# Side-chain swaps in a minibinder against Chryseolinea hemoglobin

The target is a hemoglobin from Chryseolinea, or possibly one domain of it: MKVNVFSRIPMENKHAYEILAEVVPHMKERPGMYFHPVNFNNLRLYMEGFITGLAWGPGEEGNREISRWLGKKVQRGSNVIWTAHVLALANDDEQKAWDLLFHYLEEFLKEKGNPPSKE

Its site combines hydrophobic helix surfaces with exposed backbone, neighboring loops and a few charged side chains.

The starting design is a helical minibinder of 65 residues: SLFEFLARMPPSFREQAQDMLVQAVRNMKANGEPPTRRELEAARAAARELFDSEEEIRRFERLLQ

Here is the predicted structure of the unmutated complex.
């Protein structure tokens, strides 16, 4: 029996987070299996769509959760989807945006699995 | 690998896993990134786990070629 890293997540969203956490490292290692051609725009569009397509519970959606989290993380209010925010943080440098996208997504998932005791 | 992960997906994500399997092979071909022998074996194993019919499996095998 494997330990469930997302044990504190409501049951209806647990599968979505588990799937996302397992896919992200594979996509980082081998992006050409997920989209074509390999570039930041296709990475962001694929990731946004993949997250949207996961089975989220009522009133919860992964892209919205990540967007809210990122705005707090970088102390910058956000009315844009997190992937657009990442590109802005990278100053439109697509290689930097690529690296930041995975960095923040991995950090978000880590925090969801081990939430801080006090914000 | 992606193929091994797809083979383990829960039943509620079965259709999504099937679509990802097919699209992964298409993307690898389009990107000029041929699968390794190990990846081919994993892809065949995943197809047997995910598809319900021999017709679907044979169609996938043709895609791998």
């Amino acid at each position: 029996m494997k330990v469930n890293v997302f044990s504190r997540i409501p049951m209806e969203n647990k599968h979505a987070y588990e799937i996302l956490a397992e896919v992200v490292p594979h996509m980082k290692e081998r992006p050409g299996m997920y989209f074509h051609p390999v570039n930041f725009n296709n990475l962001r569009l694929y990731m946004e769509g993949f997250i949207t397509g996961l089975a989220w519970g009522p009133g919860e959606e992964g892209n919205r959760e990540i967007s809210r989290w990122l705005g707090k993380k970088v102390q910058r209010g956000s009315n844009v989807i997190w992937t657009a925010h990442v590109l802005a943080l990278a100053n439109d440098d697509e290689q930097k945006a690529w690296d930041l996208l995975f960095h923040y997504l991995e950090e978000f998932l880590k925090e969801k699995g081990n939430p801080p005791s006090k914000e | 690998s992606l193929f091994e992960f797809l083979a383990r997906m829960p039943p509620s994500f079965r259709e999504q896993a099937q679509d990802m399997l097919v699209q992964a092979v298409r993307n690898m071909k389009a990107n000029g990134e041929p699968p390794t022998r190990r990846e081919l074996e994993a892809a065949r194993a995943a197809a047997r786990e995910l598809f319900d019919s021999e017709e679907e499996i044979r169609r996938f095998e043709r895609l791998l070629q």

Every structure and outcome here is predicted, and none comes from a binding experiment. All swaps are in the binder, and each variant is compared with the working design, the best one so far.

## Q65R

Does a positive charge at the binder's last position matter? Predicted binding is essentially unchanged. Neither glutamine nor arginine keeps a contact with the target, and the starting sequence remains the working design.

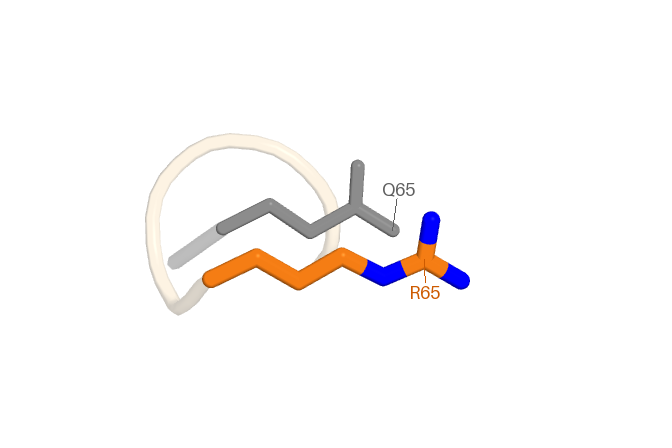
Q65R, with the old side chain gray and the new one orange; target residues, blue in close-ups, are too distant to appear. In every panel, a dashed line is a polar contact in that particular model; the text follows the consensus of the predictions, so the two can differ.

## S1D+Q65R

What if that arginine comes with an aspartate at the opposite end of the chain? The pair is favored by the calculation and enters the working design. D1 only grazes target H26, as serine does, and R65 stays unengaged, but binder L2 now rests against H26. Since Q65R alone is neutral, S1D is the likelier cause, perhaps by settling the start of helix 1.

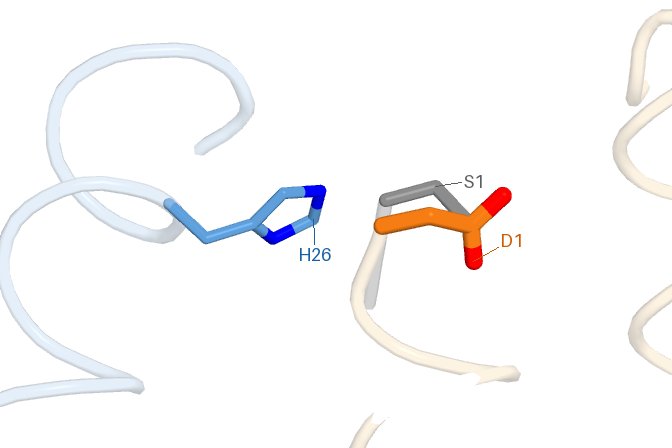
S1D beside target H26.

## L2V+Q16F

How does a smaller side chain in helix 1 fare alongside a new ring in helix 2? This variant is a poorer predicted binder. V2 keeps target M33 and Y34 but no longer reaches H26. F16 lies against target F50 and L54, which glutamine only brushes, and binder M20 gains target Y34. Added hydrophobic contact does not guarantee a better design.

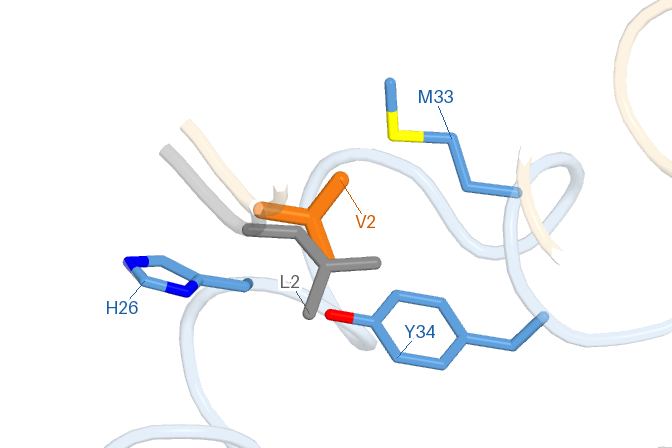
L2V with target H26, M33 and Y34.

## F3Y+E39K

What follows from adding a hydroxyl in helix 1 and reversing a charge in helix 3? Predicted binding is greatly reduced. In the working design, F3 touches target M33 and E39 forms a salt bridge with target R30. The variant cannot be placed reliably, so repulsion between lysine and R30 is only a plausible explanation.

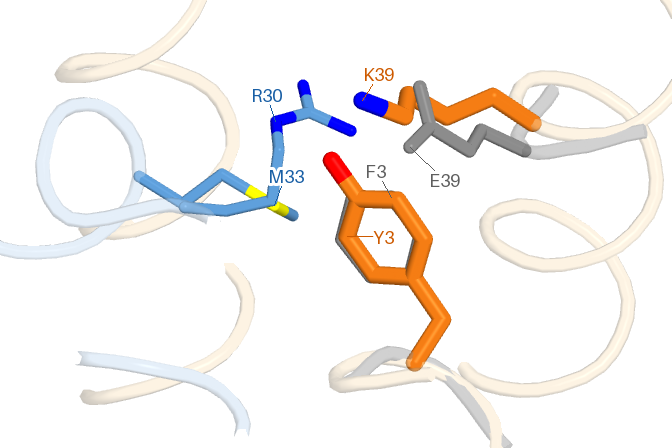
F3Y+E39K laid onto the earlier design's pose, with target R30 and M33.

## P10L+N31L

Suppose leucines go into the first loop and the end of helix 2: what happens? The calculation strongly disfavors them and finds no dependable binding arrangement. The original P10 contacts target H15, while N31 hydrogen-bonds to target H36 and the backbone of G32 and F35. A leucine side chain cannot make those bonds, although losing proline's rigidity may matter too.

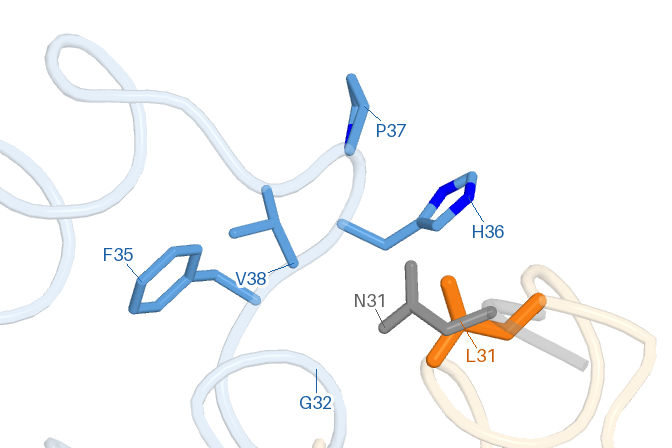
N31L near target G32, F35 and H36.

## F13Y+L21A

What about a tyrosine in the first loop, with an alanine in helix 2? The modelled interface improves greatly, and both swaps are carried forward. Like phenylalanine, Y13 sits against target I19 and L54. It gives up target H15 and exchanges packing against A55 for a hydrogen bond to that residue's backbone. Position 21 has no lasting target contact either way, so the new bond is an appealing explanation, though neither swap is tested alone.

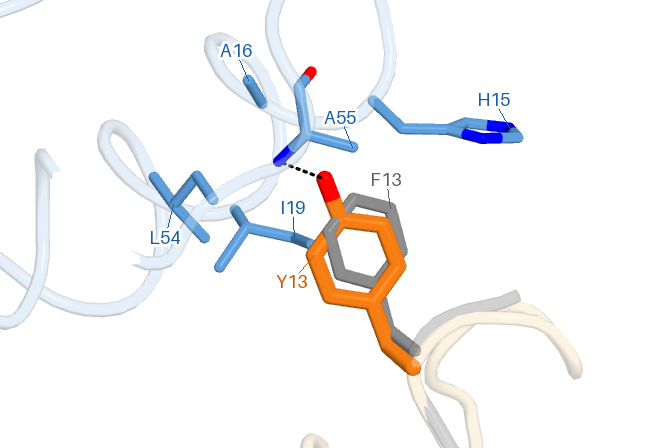
F13Y among target H15, I19, L54 and A55.

## F5H

Can histidine stand in for phenylalanine in helix 1? The swap is predicted to be deleterious. F5 spans target I19, E22 and V23, whereas H5 misses V23. The smaller, more polar ring probably covers this largely hydrophobic patch less well, even though binder Y13 gains packing against target A55.

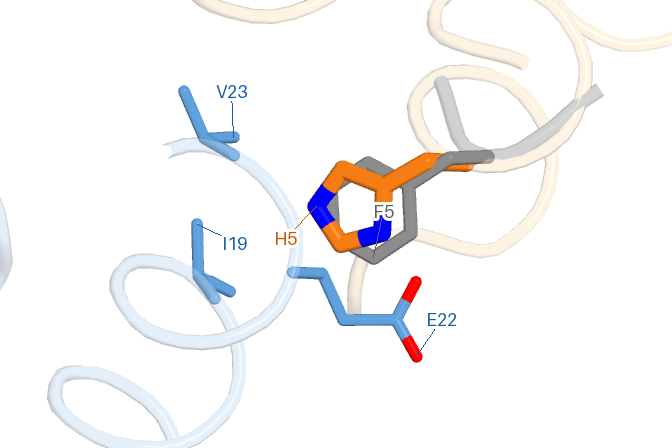
F5H facing target I19, E22 and V23.

## Y13R

How does arginine do at loop position 13? It makes a much poorer predicted binder. R13 still lies along target I19 and L54, but the hydrogen bond to the target's A55 backbone disappears. This spot seems to suit a rigid ring carrying a well-placed donor better than a flexible, charged chain.

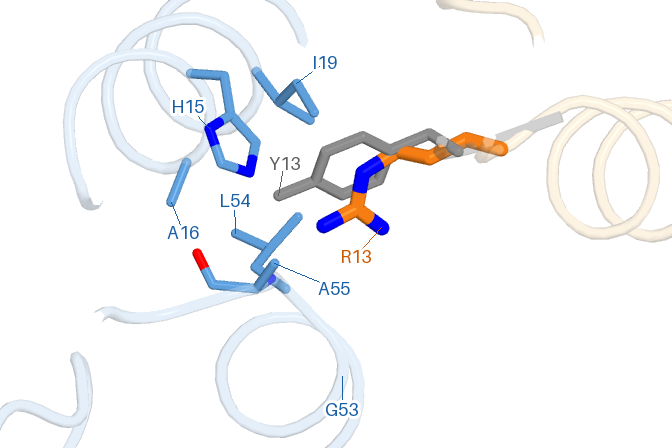
Y13R with target I19, L54 and A55.

## F5Y+N31F

What do tyrosine in helix 1 and phenylalanine in helix 2 do together? The modelled interface deteriorates sharply. Y5, like histidine, loses target V23. F31 still touches target H36 but makes none of asparagine's hydrogen bonds. Binder L2 and A24 also release target M33, and binder N27 leaves target F35, suggesting a wider loosening.

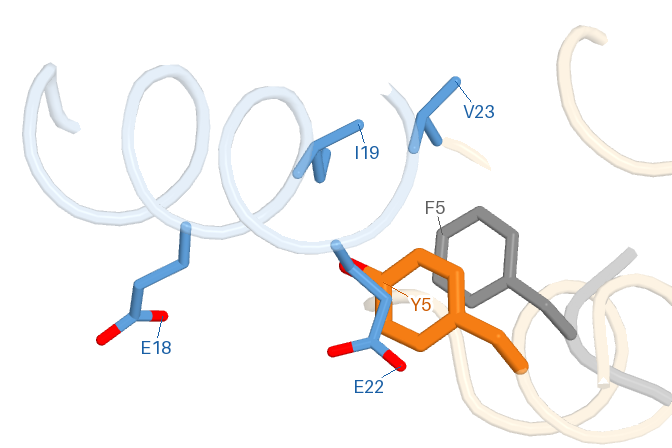
F5Y beside target E18, I19, E22 and V23.

## P10E+N31D

Do acidic side chains suit positions 10 and 31? They are strongly disfavored by the calculation. No trustworthy pose emerges to compare with proline's contact at target H15 or asparagine's hydrogen bonds. Aspartate has asparagine's shape but cannot donate to backbone carbonyls, which may explain part of the loss.

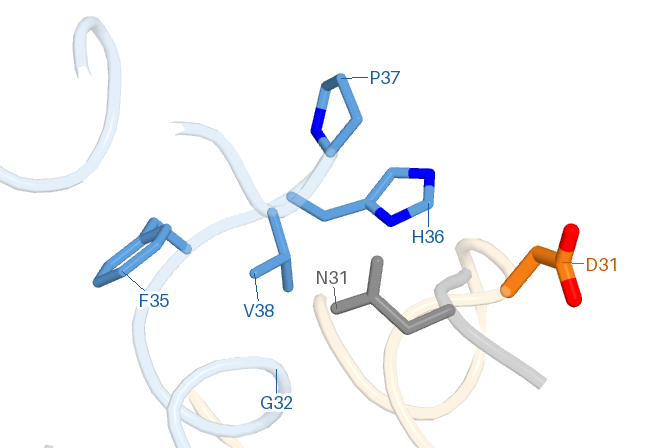
N31D near target G32, F35 and H36.

## P34R

What happens when arginine replaces proline in the loop after helix 2? Predicted binding is improved, and P34R joins the working design. Both residues merely skim target R30, so direct contacts do not explain the gain. Binder E33 newly meets target G32, perhaps because the loop can adjust.

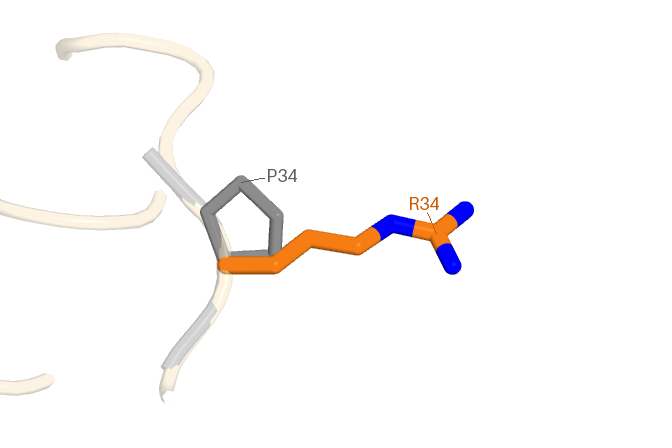
P34R, with no target residue near enough to draw.

## E39K

What does the charge reversal in helix 3 do alone? It is predicted to be highly deleterious. The salt bridge to target R30 gives way to two neighboring positive charges. Binder L2 loses target H26, A24 loses target M33, and M28 loses its backbone hydrogen bond to target G32. This swap could therefore suffice to explain the F3Y+E39K result.

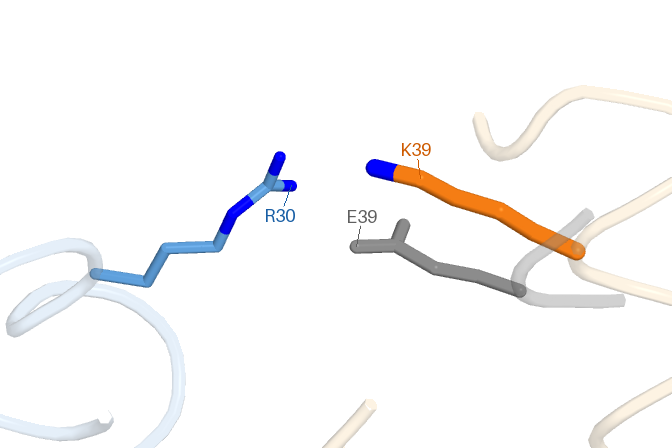
E39K and target R30, with the old binder laid onto the new pose.

## F5P+Q23E

How is a proline in helix 1 received, paired with a glutamate in helix 2? Predicted binding is reduced. P5 retains target E22 but loses I19 and V23, while position 23 hardly reaches target M33 in either form. Lost hydrophobic coverage is the likely cost, consistent with the other swaps of F5.

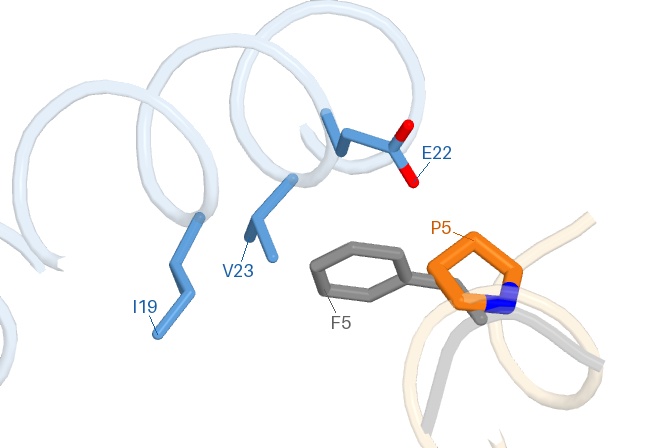
F5P opposite target I19, E22 and V23.

## A30D+N31V

What if two neighbors at the end of helix 2 change together? The result is a far poorer predicted binder. D30 loses alanine's backbone hydrogen bond and most of its contact with target H36. V31 touches that histidine but lacks asparagine's hydrogen bonds. Other contacts to target G32, M33 and F35 also go, suggesting that this polar network steadies its surroundings.

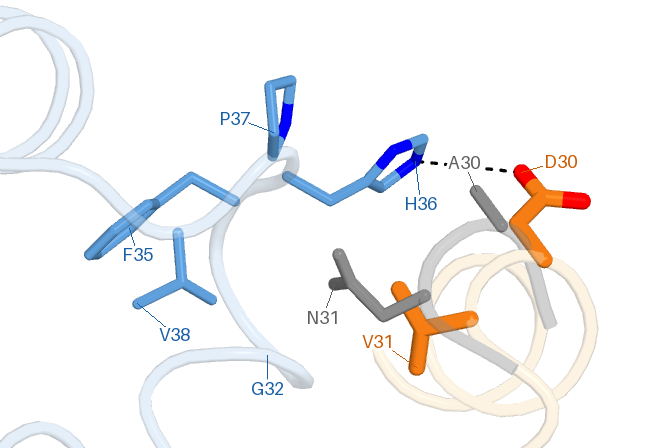
A30D+N31V with target G32, F35 and H36.

## A24L+E33L

How do leucines fare in helix 2 and the following loop? The modelled interface deteriorates severely. L24 meets target Y34 instead of M33, and L33 contacts target G32 and M33 but forfeits glutamate's salt bridge to R30. The binder shifts, pulling its L2 off target M33 and Y34. Crowding and lost charge pairing could both contribute.

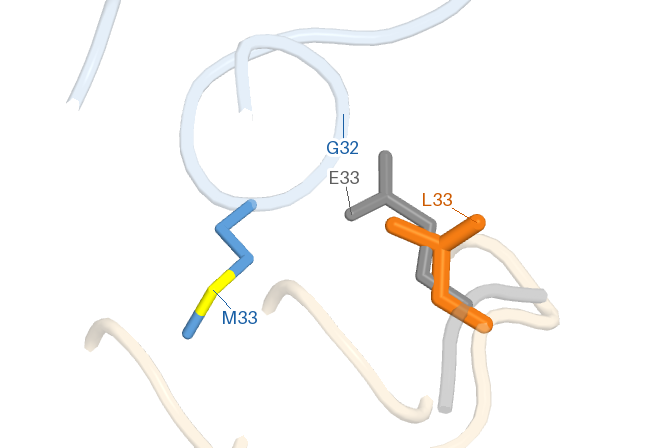
E33L by target G32 and M33, with the old binder laid onto the new pose.

## D1N+M28F

What comes of a neutral first side chain and a ring at position 28 in helix 2? The calculation heavily disfavors this pair. N1 brushes target H26, where D1 by now has no stable contact. F28 keeps the backbone hydrogen bond to target G32 but loses methionine's packing against target M33. A flexible chain may fit there better, although the two effects are not separated.

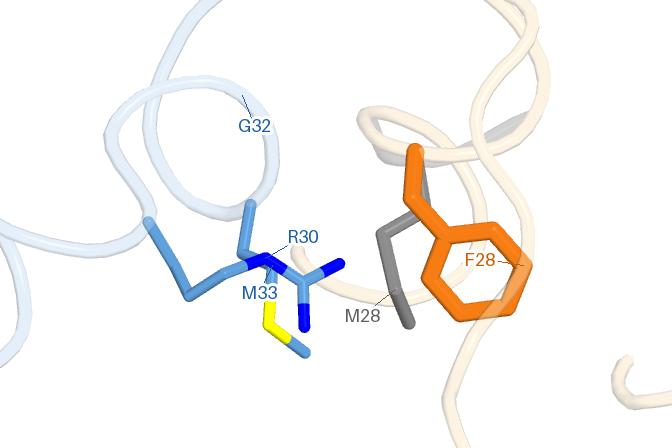
M28F near target R30, G32 and M33.

## The resulting design and what the target wants

The best design carries S1D+F13Y+L21A+P34R+Q65R and is a far better predicted binder than the start: DLFEFLARMPPSYREQAQDMAVQAVRNMKANGERPTRRELEAARAAARELFDSEEEIRRFERLLR

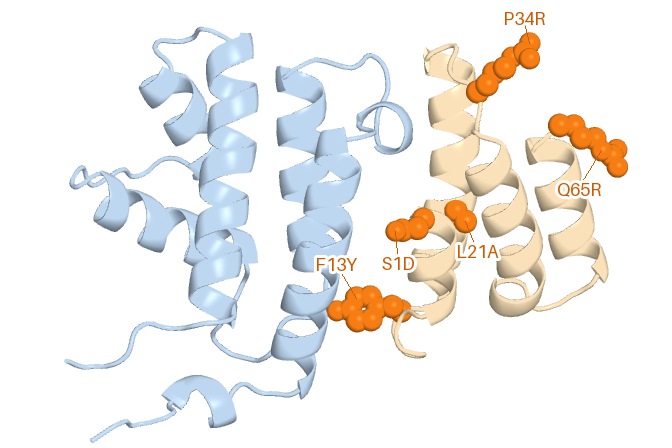
The final complex, with the target pale blue, the binder pale orange and the changed side chains as orange spheres.

The predictions favor aromatic coverage around target I19. Phenylalanine at binder position 5 extends to target V23, and tyrosine at 13 adds a hydrogen bond to the target's A55 backbone. Around target M33, they favor a close hydrophobic fit from binder L2, F3, a small A24 and a flexible M28, with binder M20 covering target F50.

The target stretch from G32 to H36 calls for hydrogen-bond partners, supplied by binder N27 and N31 and the backbone of M28 and A30. Every variant replacing N31 is strongly disfavored, though each carries a second swap. Target R30 pairs with the binder's acidic E33 and E39. At the margins, the predictions also prefer binder R34 and probably D1.

They argue against a positive charge at binder position 39, arginine at 13, and polar rings or proline at 5. More tentatively, they discourage giving up the amide at 31 or adding bulk at 24 and 28.